# An antibody Fv against a DsrE/DsrF-like protein

The target is a DsrE/DsrF-like family protein from Sulfobacillus thermosulfidooxidans: MRSALIVLSRFTSEPYSVRGILHMAREMAKHGVNVEVLALSTGIEVFRKNGEYADLFGPLLRELQGLGIRLAACTNAMKTAELTKDDMFPADLYVIGGQEVIARSRYGYQILTF

The starting antibody Fv is: VH: EVQLVESGGGLVQPGKSLKLSCEASGFTFSSSNMHWVRQAPGRGLESVAYIDAKGEYKKYADAVKGRFTVSRDNAKNLLFLQMNILKSEDTAMYYCARGVASLDYWGQGTMVTVSS VL: DIQMTQSPSSLPASLGDRVTINCQASQDIFKYVNWYQQKPGKAPKLLIYYASSLEDGVPSRFSGSGSGRDSSFTISSLESEDIGSYYCQQDFTERLTFGPGTKLEIK

Co-folded model of the target and the binder:
């Protein structure tokens, strides 16, 4: 596996499972995988700066960026959730989620959806 | 300004019940997860109860399961701890604290003494 | 539950000293450790999260490090207001557990 798009497509009642997915992204990048994490739909809540679980996700998100993992936020998901960039942990990319999935798939990324 | 103010502590006999309250202000309480953390006199810290923002998911320390119940009233910015069948080992300062993983704001506590 | 231990349990030190407090977990907790200060008669205060990140408004003389089972907390130059007890706490699991504390005293 050379490149992976990790898609956070929903927010669950098990926030520690979400942190586990982010930890998996960290381990993949440390083993030389080119990683992007895309938050879309209700998964956009993972990137909320002062959200319910910000203390659970925020420190790891910052480390992921430091490892060269790109954080991508779906702009349609942000609009639906009534979130502006000021409400968000600073993502590296602001994209239309479906278009980003297509683009990365065309570059041979493996798509892992959660 | 974030404030958490505990109340309802006091001296009670073993086997009795007590209900603690925590009043929150200065932040969106209905979007915040909360812990009750206790500290016996001269001892360390123990999280005894956790409740998520919606009040739908709750966790308890083994020592208090079946005896303590955490609840919240988001309309009134109140967090509660119902403590039943109190034991001498429940004697502690009880704090409410904000967060899931790291507890970034604590009240000043309310003292519960369980003694015959 | 994940058990946390701390050493030393009591630490007499002089103003200006560099002090270090150690914390051990009963299993690998990665970097999921936080540090709290409790001044006499006061509620605990979060100082460090995710092993080494400073909470907003915390002086830079405080620092943390660690991964796996072992973590440490350091005050680079002890000041008189640093008197109190210091607790480590793991958040590797949702059942948060704290170390027994280290009492820091001025000689």
């Amino acid at each position: 596996m050379r490149s992976a798009l990790i898609v956070l497509s929903r927010f669950t009642s098990e926030p520690y499972s979400v942190r586990g997915i982010l930890h998996m992204a960290r381990e993949m990048a440390k083993h030389g995988v080119n990683v992007e994490v895309l938050a879309l739909s209700t998964g956009i809540e993972v990137f909320r700066k002062n959200g319910e679980y910000a203390d659970l996700f925020g420190p790891l998100l910052r480390e992921l960026q430091g490892l060269g993992i790109r954080l991508a936020a779906c702009t349609n998901a942000m609009k639906t959730a009534e979130l502006t960039k000021d409400d968000m942990f600073p993502a590296d990319l602001y994209v239309i989620g479906g278009q980003e999935v297509i683009a990365r798939s065309r570059y041979g990324y493996q798509i892992l959806t959660f | 300004e974030v404030q958490l103010v505990e109340s309802g502590g006091g001296l009670v006999q073993p086997g009795k019940s007590l209900k603690l309250s925590c009043e929150a202000s200065g932040f969106t309480f209905s979007s915040s997860n909360m812990h009750w953390v206790r500290q016996a006199p001269g001892r360390g810290l123990e999280s005894v109860a956790y409740i998520d923002a919606k009040g739908e998911y709750k966790k308890y320390a083994d020592a208090v399961k079946g005896r303590f119940t955490v609840s919240r009233d988001n309309a009134k910015n109140l967090l509660f701890l119902q403590m039943n069948i109190l034991k001498s080992e429940d004697t502690a300062m009880y704090y409410c604290a904000r967060g899931v993983a790291s507890l970034d704001y604590w009240g000043q506590g309310t003292m519960v003494t369980v003694s015959s | 539950d994940i058990q946390m231990t701390q050493s030393p349990s009591s630490l007499p030190a002089s103003l200006g000293d560099r002090v270090t407090i150690n914390c051990q977990a009963s299993q690998d907790i990665f970097k999921y450790v936080n540090w709290y200060q409790q001044k006499p008669g006061k509620a605990p205060k979060l100082l460090i999260y995710y092993a080494s990140s400073l909470e907003d408004g915390v002086p830079s003389r405080f620092s943390g490090s660690g991964s796996g089972r072992d973590s440490s907390f350091t005050i680079s130059s002890l000041e008189s207001e640093d008197i109190g007890s210091y607790y480590c706490q793991q958040d590797f699991t949702e059942r948060l557990t704290f170390g027994p504390g280290t009492k820091l005293e001025i000689k």

The target site is mostly helical, including Y16, R19, H23 and R26 along one stretch and D55, L56, P59 and E63 along another, with E52 and Y53 in a loop. Numbering runs sequentially along each chain. Every structure here is modelled, and every effect on binding is predicted from those models, not measured.

Each variant is compared with the parent sequence, the best design up to that point.

## The light-chain loops and heavy-chain CDR-H3

What does light-chain Y50K do in CDR-L2? It scores far below the parent sequence. The tyrosine lies against the target's P59 and E63 and hydrogen-bonds to E63, whereas the variant cannot be placed reliably. Lysine could in principle pair with E63, but probably cannot replace the ring's broad surface.

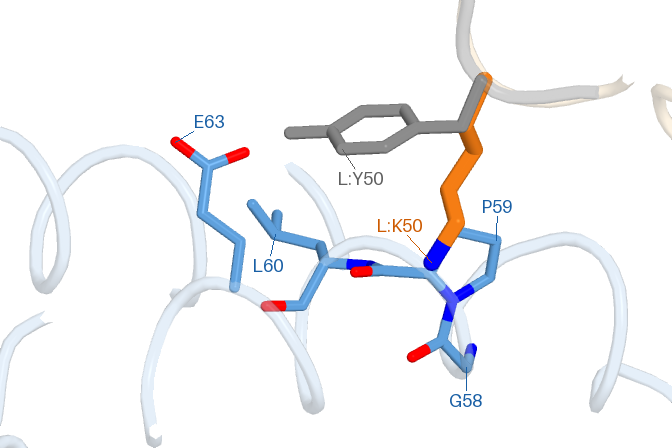
Light-chain Y50K laid onto the earlier pose near target P59, L60 and E63, with the old side chain gray, the new one orange and target residues blue. In every panel, a dashed line is a polar contact in that particular model; the text counts only contacts that most of the models share.

How about heavy-chain A101S + light-chain F30G, in CDR-H3 and CDR-L1? This pair also falls far below the parent sequence. A101 touches the target's L56 and bonds to D55 through its backbone, while F30 covers target H23 and R26. Both changes give up nonpolar character, but with no dependable pose their effects cannot be separated.

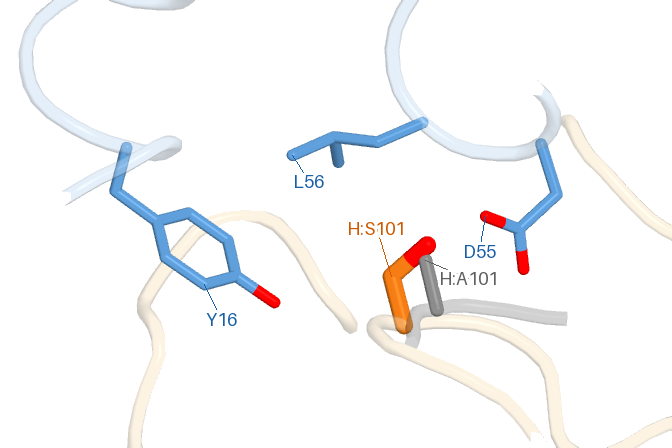
Heavy-chain A101S beside target Y16, D55 and L56.

What follows from heavy-chain S102N + light-chain Y32P, in the same loops? The score lands far below the parent's. Originally, the S102 backbone bonds to target D55 and Y32 rests against target R19. The variant's position is uncertain. Proline removes the ring and may distort CDR-L1, though the asparagine could contribute too.

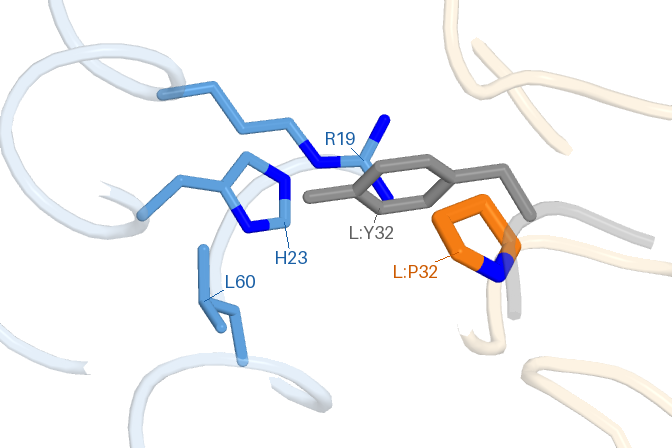
Light-chain Y32P beside target R19, H23 and L60.

And heavy-chain S102R + light-chain K31T? The variant scores below the parent sequence. R102 keeps the backbone bond to target D55, lies against that residue and adds a hydrogen bond to its backbone. T31, however, loses the lysine's salt bridge to target E63, along with its unfavorable proximity to target R26. Light-chain F30 also leaves R26. The light-chain losses may outweigh what arginine adds.

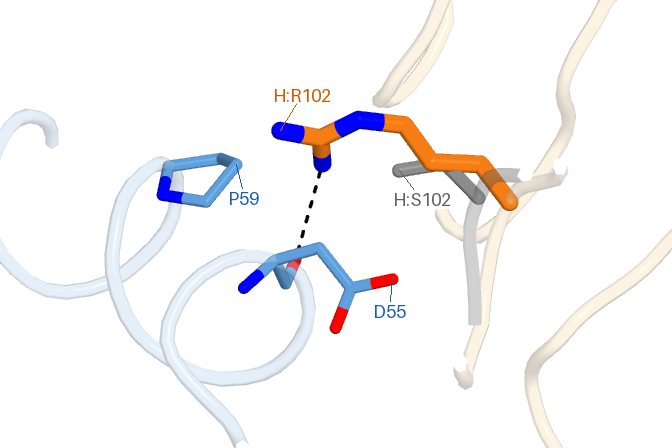
Heavy-chain S102R beside target D55 and P59.

What happens with heavy-chain G99N in CDR-H3 + light-chain Y49D in the framework? It scores far below the parent. G99 only grazes target D55, while Y49 sits against target P59. No trustworthy pose emerges. Aspartate is a poor chemical match for proline's nonpolar ring, and a side chain at 99 may crowd the loop.

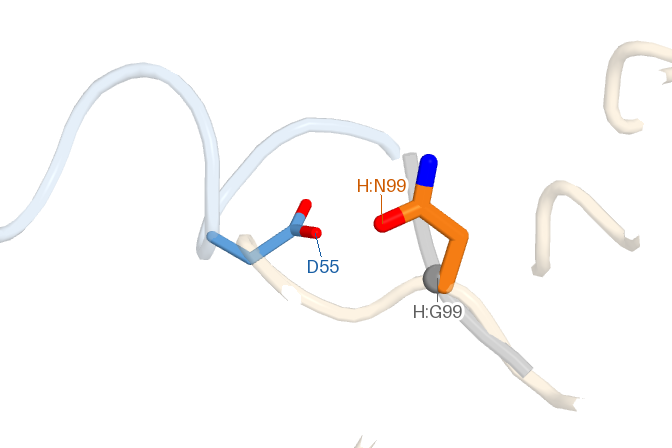
Heavy-chain G99N laid onto the earlier pose near target D55.

Where does heavy-chain S31F + light-chain F30N, in CDR-H1 and CDR-L1, come out? Far below the parent sequence. S31 has only a glancing contact with target E52, and F30 covers target H23 and R26. The variant has no settled placement, so added bulk at one site cannot be distinguished from lost hydrophobic surface at the other.

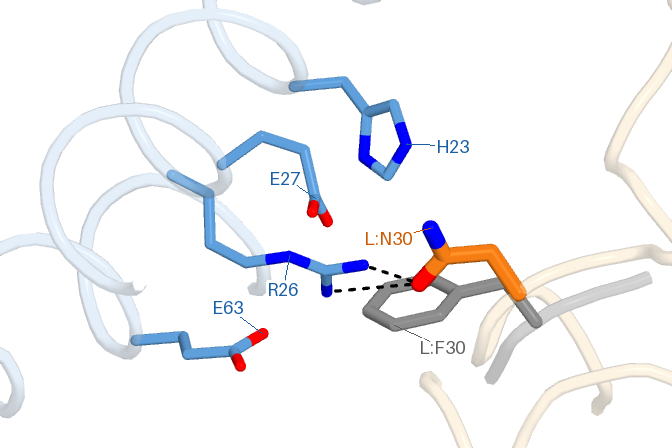
Light-chain F30N beside target H23, R26, E27 and E63.

What if CDR-H3 takes heavy-chain G99E + S102A? Again the score is far below the parent's. Both original residues lie by target D55, and the variant cannot be positioned with confidence. Alanine can still offer the backbone bond that serine makes, so suspicion falls on glutamate, which could bring bulk and negative charge toward D55.

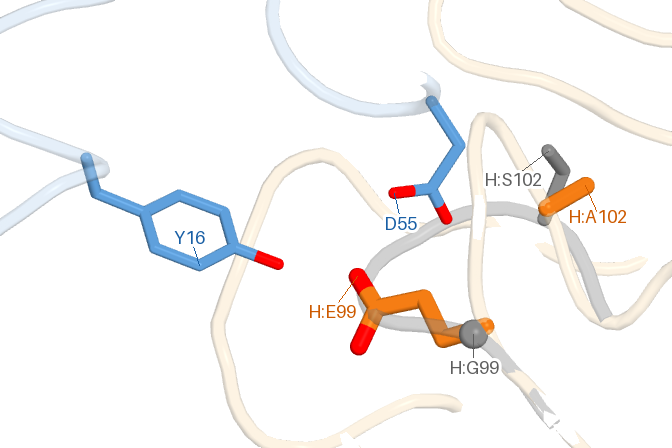
Heavy-chain G99E + S102A laid onto the earlier pose near target Y16 and D55.

What does light-chain F30G do alone? It scores below the parent sequence. Glycine makes no lasting contact where the ring covered target H23 and R26. Light-chain Y32 picks up packing and a hydrogen bond with H23, but light-chain K31 moves from R26 and loses its salt bridge to target E63. A side chain at 30 may therefore help position its neighbors.

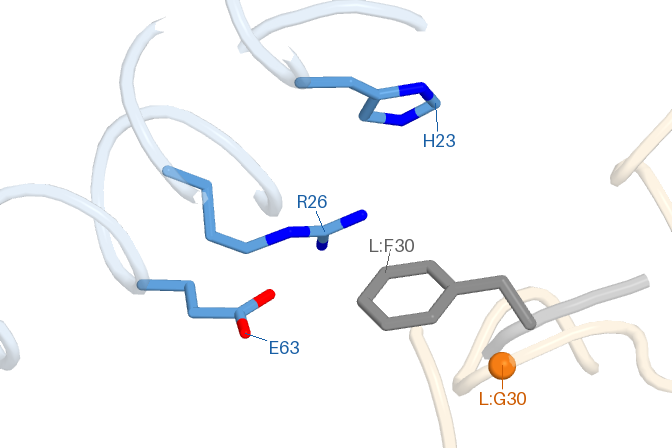
Light-chain F30G beside target H23, R26 and E63.

## The heavy chain and the target's loop

How does heavy-chain D52R + S102R, in CDR-H2 and CDR-H3, fare? It scores above the parent sequence, and both changes are carried forward. Heavy-chain D52 sat close to the like-charged target E52. Arginine removes that repulsion and hydrogen-bonds to target Y53 and the backbone of S13. R102 again adds contacts with target D55.

Elsewhere, heavy-chain A101 settles against D55 and light-chain Y32 engages target H23, while heavy-chain A53 leaves target E52 and light-chain D91 loses its salt bridge to target R19. Since S102R also appeared in a lower-scoring variant, D52R is the likelier source of the gain, but neither is tested alone.

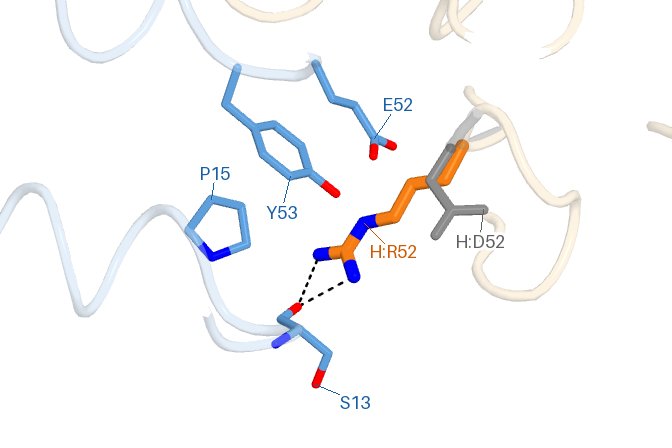
Heavy-chain D52R beside target S13, P15, E52 and Y53.

What about heavy-chain V100F, in CDR-H3? This variant scores above its parent and takes its place. In that parent, valine's side chain meets only target Y53. Phenylalanine reaches P15, Y16, Y53 and L56 while retaining the backbone bond to D55, which suggests that a large ring fills this hydrophobic patch better. Heavy-chain A53 returns to target E52, and light-chain E94 gains a backbone bond to target Y16 as light-chain D91 loses one to target R19.

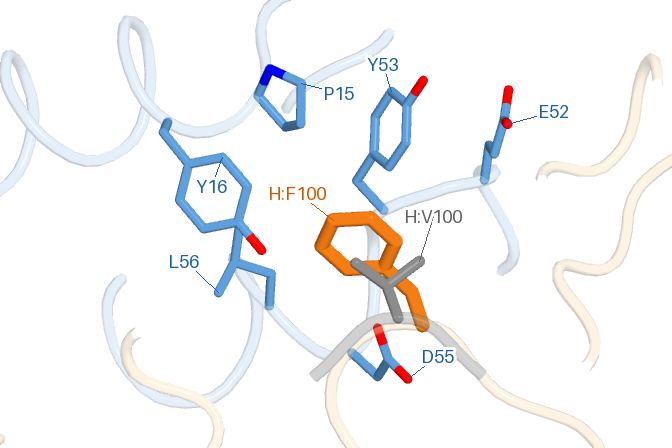
Heavy-chain V100F beside target P15, Y16, Y53, D55 and L56.

## CDR-H3 and the light-chain contacts with the helices

What comes of heavy-chain F100L + light-chain F30L? The pair scores far below the parent sequence. L100 keeps target Y53, L56 and the D55 bond but misses P15 and Y16, and L30 only brushes target H23. Heavy-chain R52 trades its bond to Y53 for contact with P15. Light-chain D91 regains its backbone bond to target R19, but light-chain K31 loses its bridge to target E63. Poorer filling at 100 is a plausible cause, though not an isolated one.

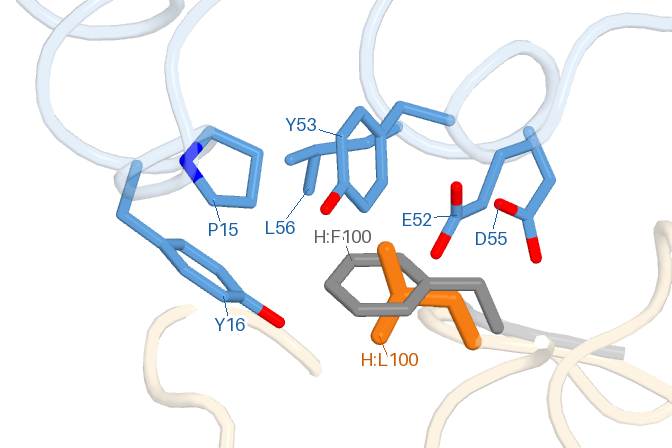
Heavy-chain F100L beside target P15, Y16, Y53 and L56.

How do heavy-chain G99S + light-chain Y50M compare? Together they score far below the parent, and the model finds no reliable arrangement. G99 had been skimming target D55, with Y50 against target P59 and hydrogen-bonded to E63. Methionine has neither the ring nor the hydroxyl, and even serine may restrict a loop that relies on glycine's flexibility.

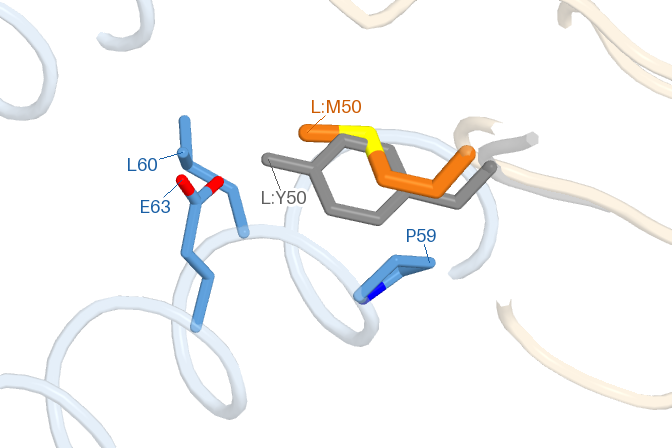
Light-chain Y50M beside target P59, L60 and E63.

What of light-chain F30L + D91S, in CDR-L1 and CDR-L3? The variant scores above the parent sequence and replaces it. L30 only grazes target H23 and R26, and S91, like the aspartate it replaces, hardly meets target R19, so direct contacts do not explain the gain.

The neighbors may. Light-chain Y32 now reaches target L56, light-chain F92 lies against R19, and light-chain K31 moves away from R26 while keeping its salt bridge. Heavy-chain A53 also recovers its backbone bond to target E52. Leucine is evidently tolerated at 30, which points toward F100L in the earlier leucine pair.

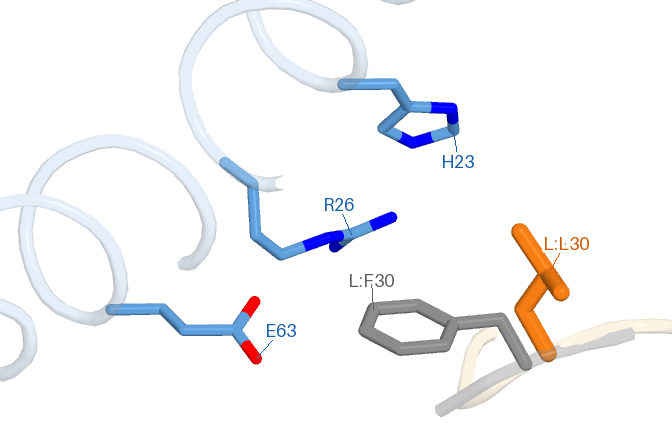
Light-chain F30L beside target H23, R26 and E63.

And heavy-chain F100R? Its score drops far below the parent's, and its placement becomes unreliable. Phenylalanine had nestled among target P15, Y16, Y53 and L56. Arginine is large too, but burying its charge there is probably costly, even with target D55 nearby.

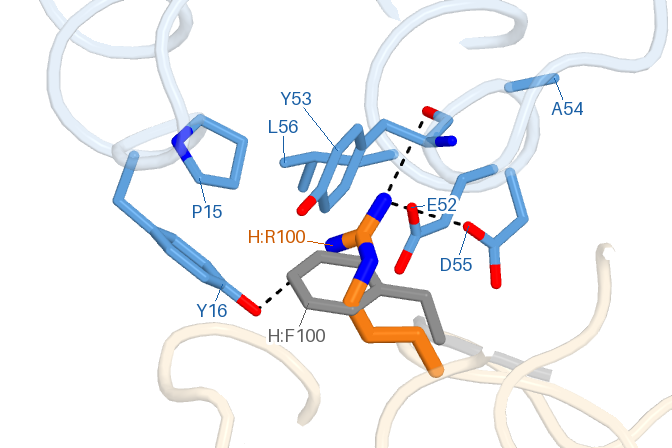
Heavy-chain F100R beside target P15, Y16, Y53, D55 and L56.

## CDR-H2, CDR-L1 and CDR-H1

What is the effect of heavy-chain A53R + light-chain Y32F? This scores below the parent sequence. R53 stays against target E52 and exchanges alanine's backbone bond for a salt bridge. F32 keeps target R19 and L56 but loses both packing and the hydrogen bond with H23. New packing of heavy-chain R52 on target Y53 and light-chain L30 on H23 does not make up the difference. The missing hydroxyl may matter, as may the lost backbone bond.

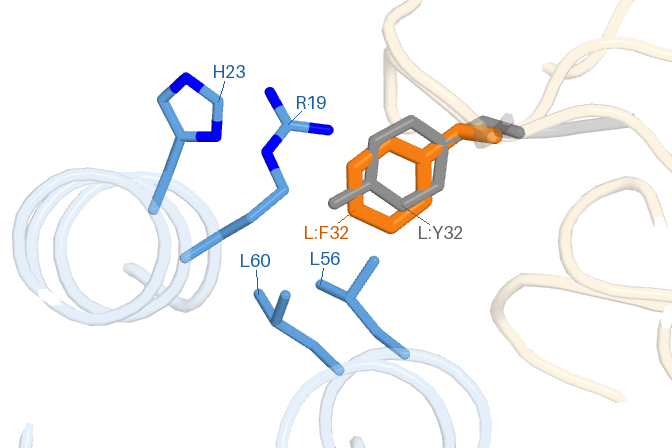
Light-chain Y32F beside target R19, H23, L56 and L60.

How does CDR-H1 respond to heavy-chain S31E + N33E? The variant comes in below the parent sequence. S31 only skimmed target E52, whereas E31 forms a salt bridge with target R48. But N33 had lain against E52 and bonded to its backbone, and E33, though touching target Y53, puts a like charge beside E52. Heavy-chain A53 loses E52, and heavy-chain R52 loses its bond to Y53. Repulsion probably unsettles this region more than the new bridge helps.

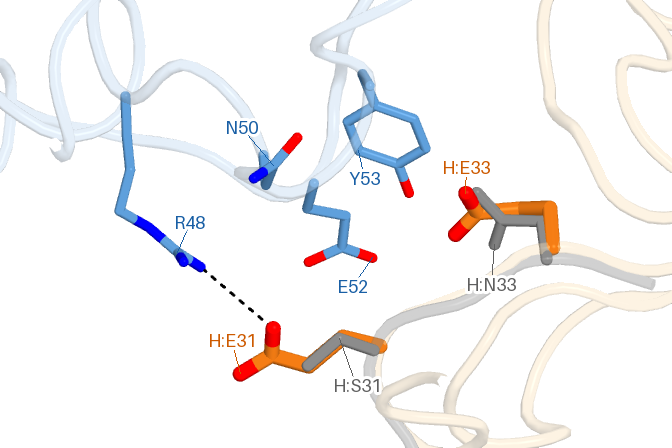
Heavy-chain S31E + N33E beside target R48, N50, E52 and Y53.

## What this target wants

The best design carries heavy-chain D52R + V100F + S102R and light-chain F30L + D91S. It scores far above the start, with a confidently predicted interface.

Its sequence is: VH: EVQLVESGGGLVQPGKSLKLSCEASGFTFSSSNMHWVRQAPGRGLESVAYIRAKGEYKKYADAVKGRFTVSRDNAKNLLFLQMNILKSEDTAMYYCARGFARLDYWGQGTMVTVSS VL: DIQMTQSPSSLPASLGDRVTINCQASQDILKYVNWYQQKPGKAPKLLIYYASSLEDGVPSRFSGSGSGRDSSFTISSLESEDIGSYYCQQSFTERLTFGPGTKLEIK

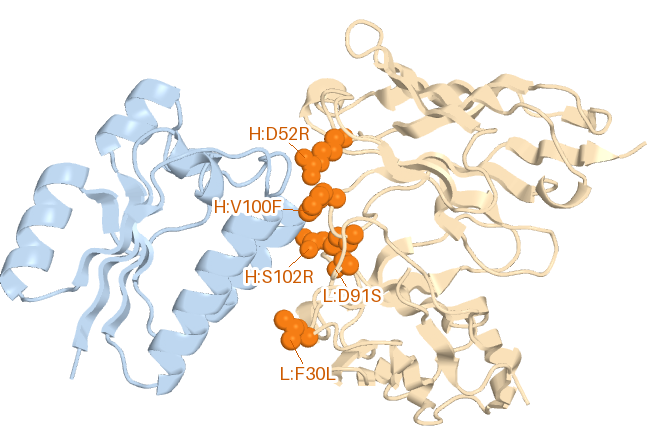
The final complex, with the target pale blue, the binder pale orange and side chains that differ from the start as orange spheres.

On the heavy chain, the predictions favor a large aromatic side chain at 100, among target P15, Y16, Y53 and L56, with the backbone of residues 100 to 102 bonding to D55. They favor arginines at 52 and 102, supported as a pair, and neutral N33 and A53 beside target E52.

On the light chain, they favor keeping tyrosines at 32, 49 and 50: Y32 for target R19, H23 and L56, Y49 for P59, and Y50 for P59 and L60, with hydrogen bonds to R26 and E63. K31 supplies a positive partner for E63, while F92 and E94 hold target R19 and Y16. Leucine at 30 with serine at 91 fits this arrangement.

The predictions argue against a charged or smaller residue at heavy-chain 100, lysine at light-chain 50 and glycine at light-chain 30. Less certainly, because the evidence comes from paired changes, they discourage replacing heavy-chain G99 or adding negative charge close to target E52 and D55. A new salt bridge does not ensure a better score when nearby packing and hydrogen bonds are lost.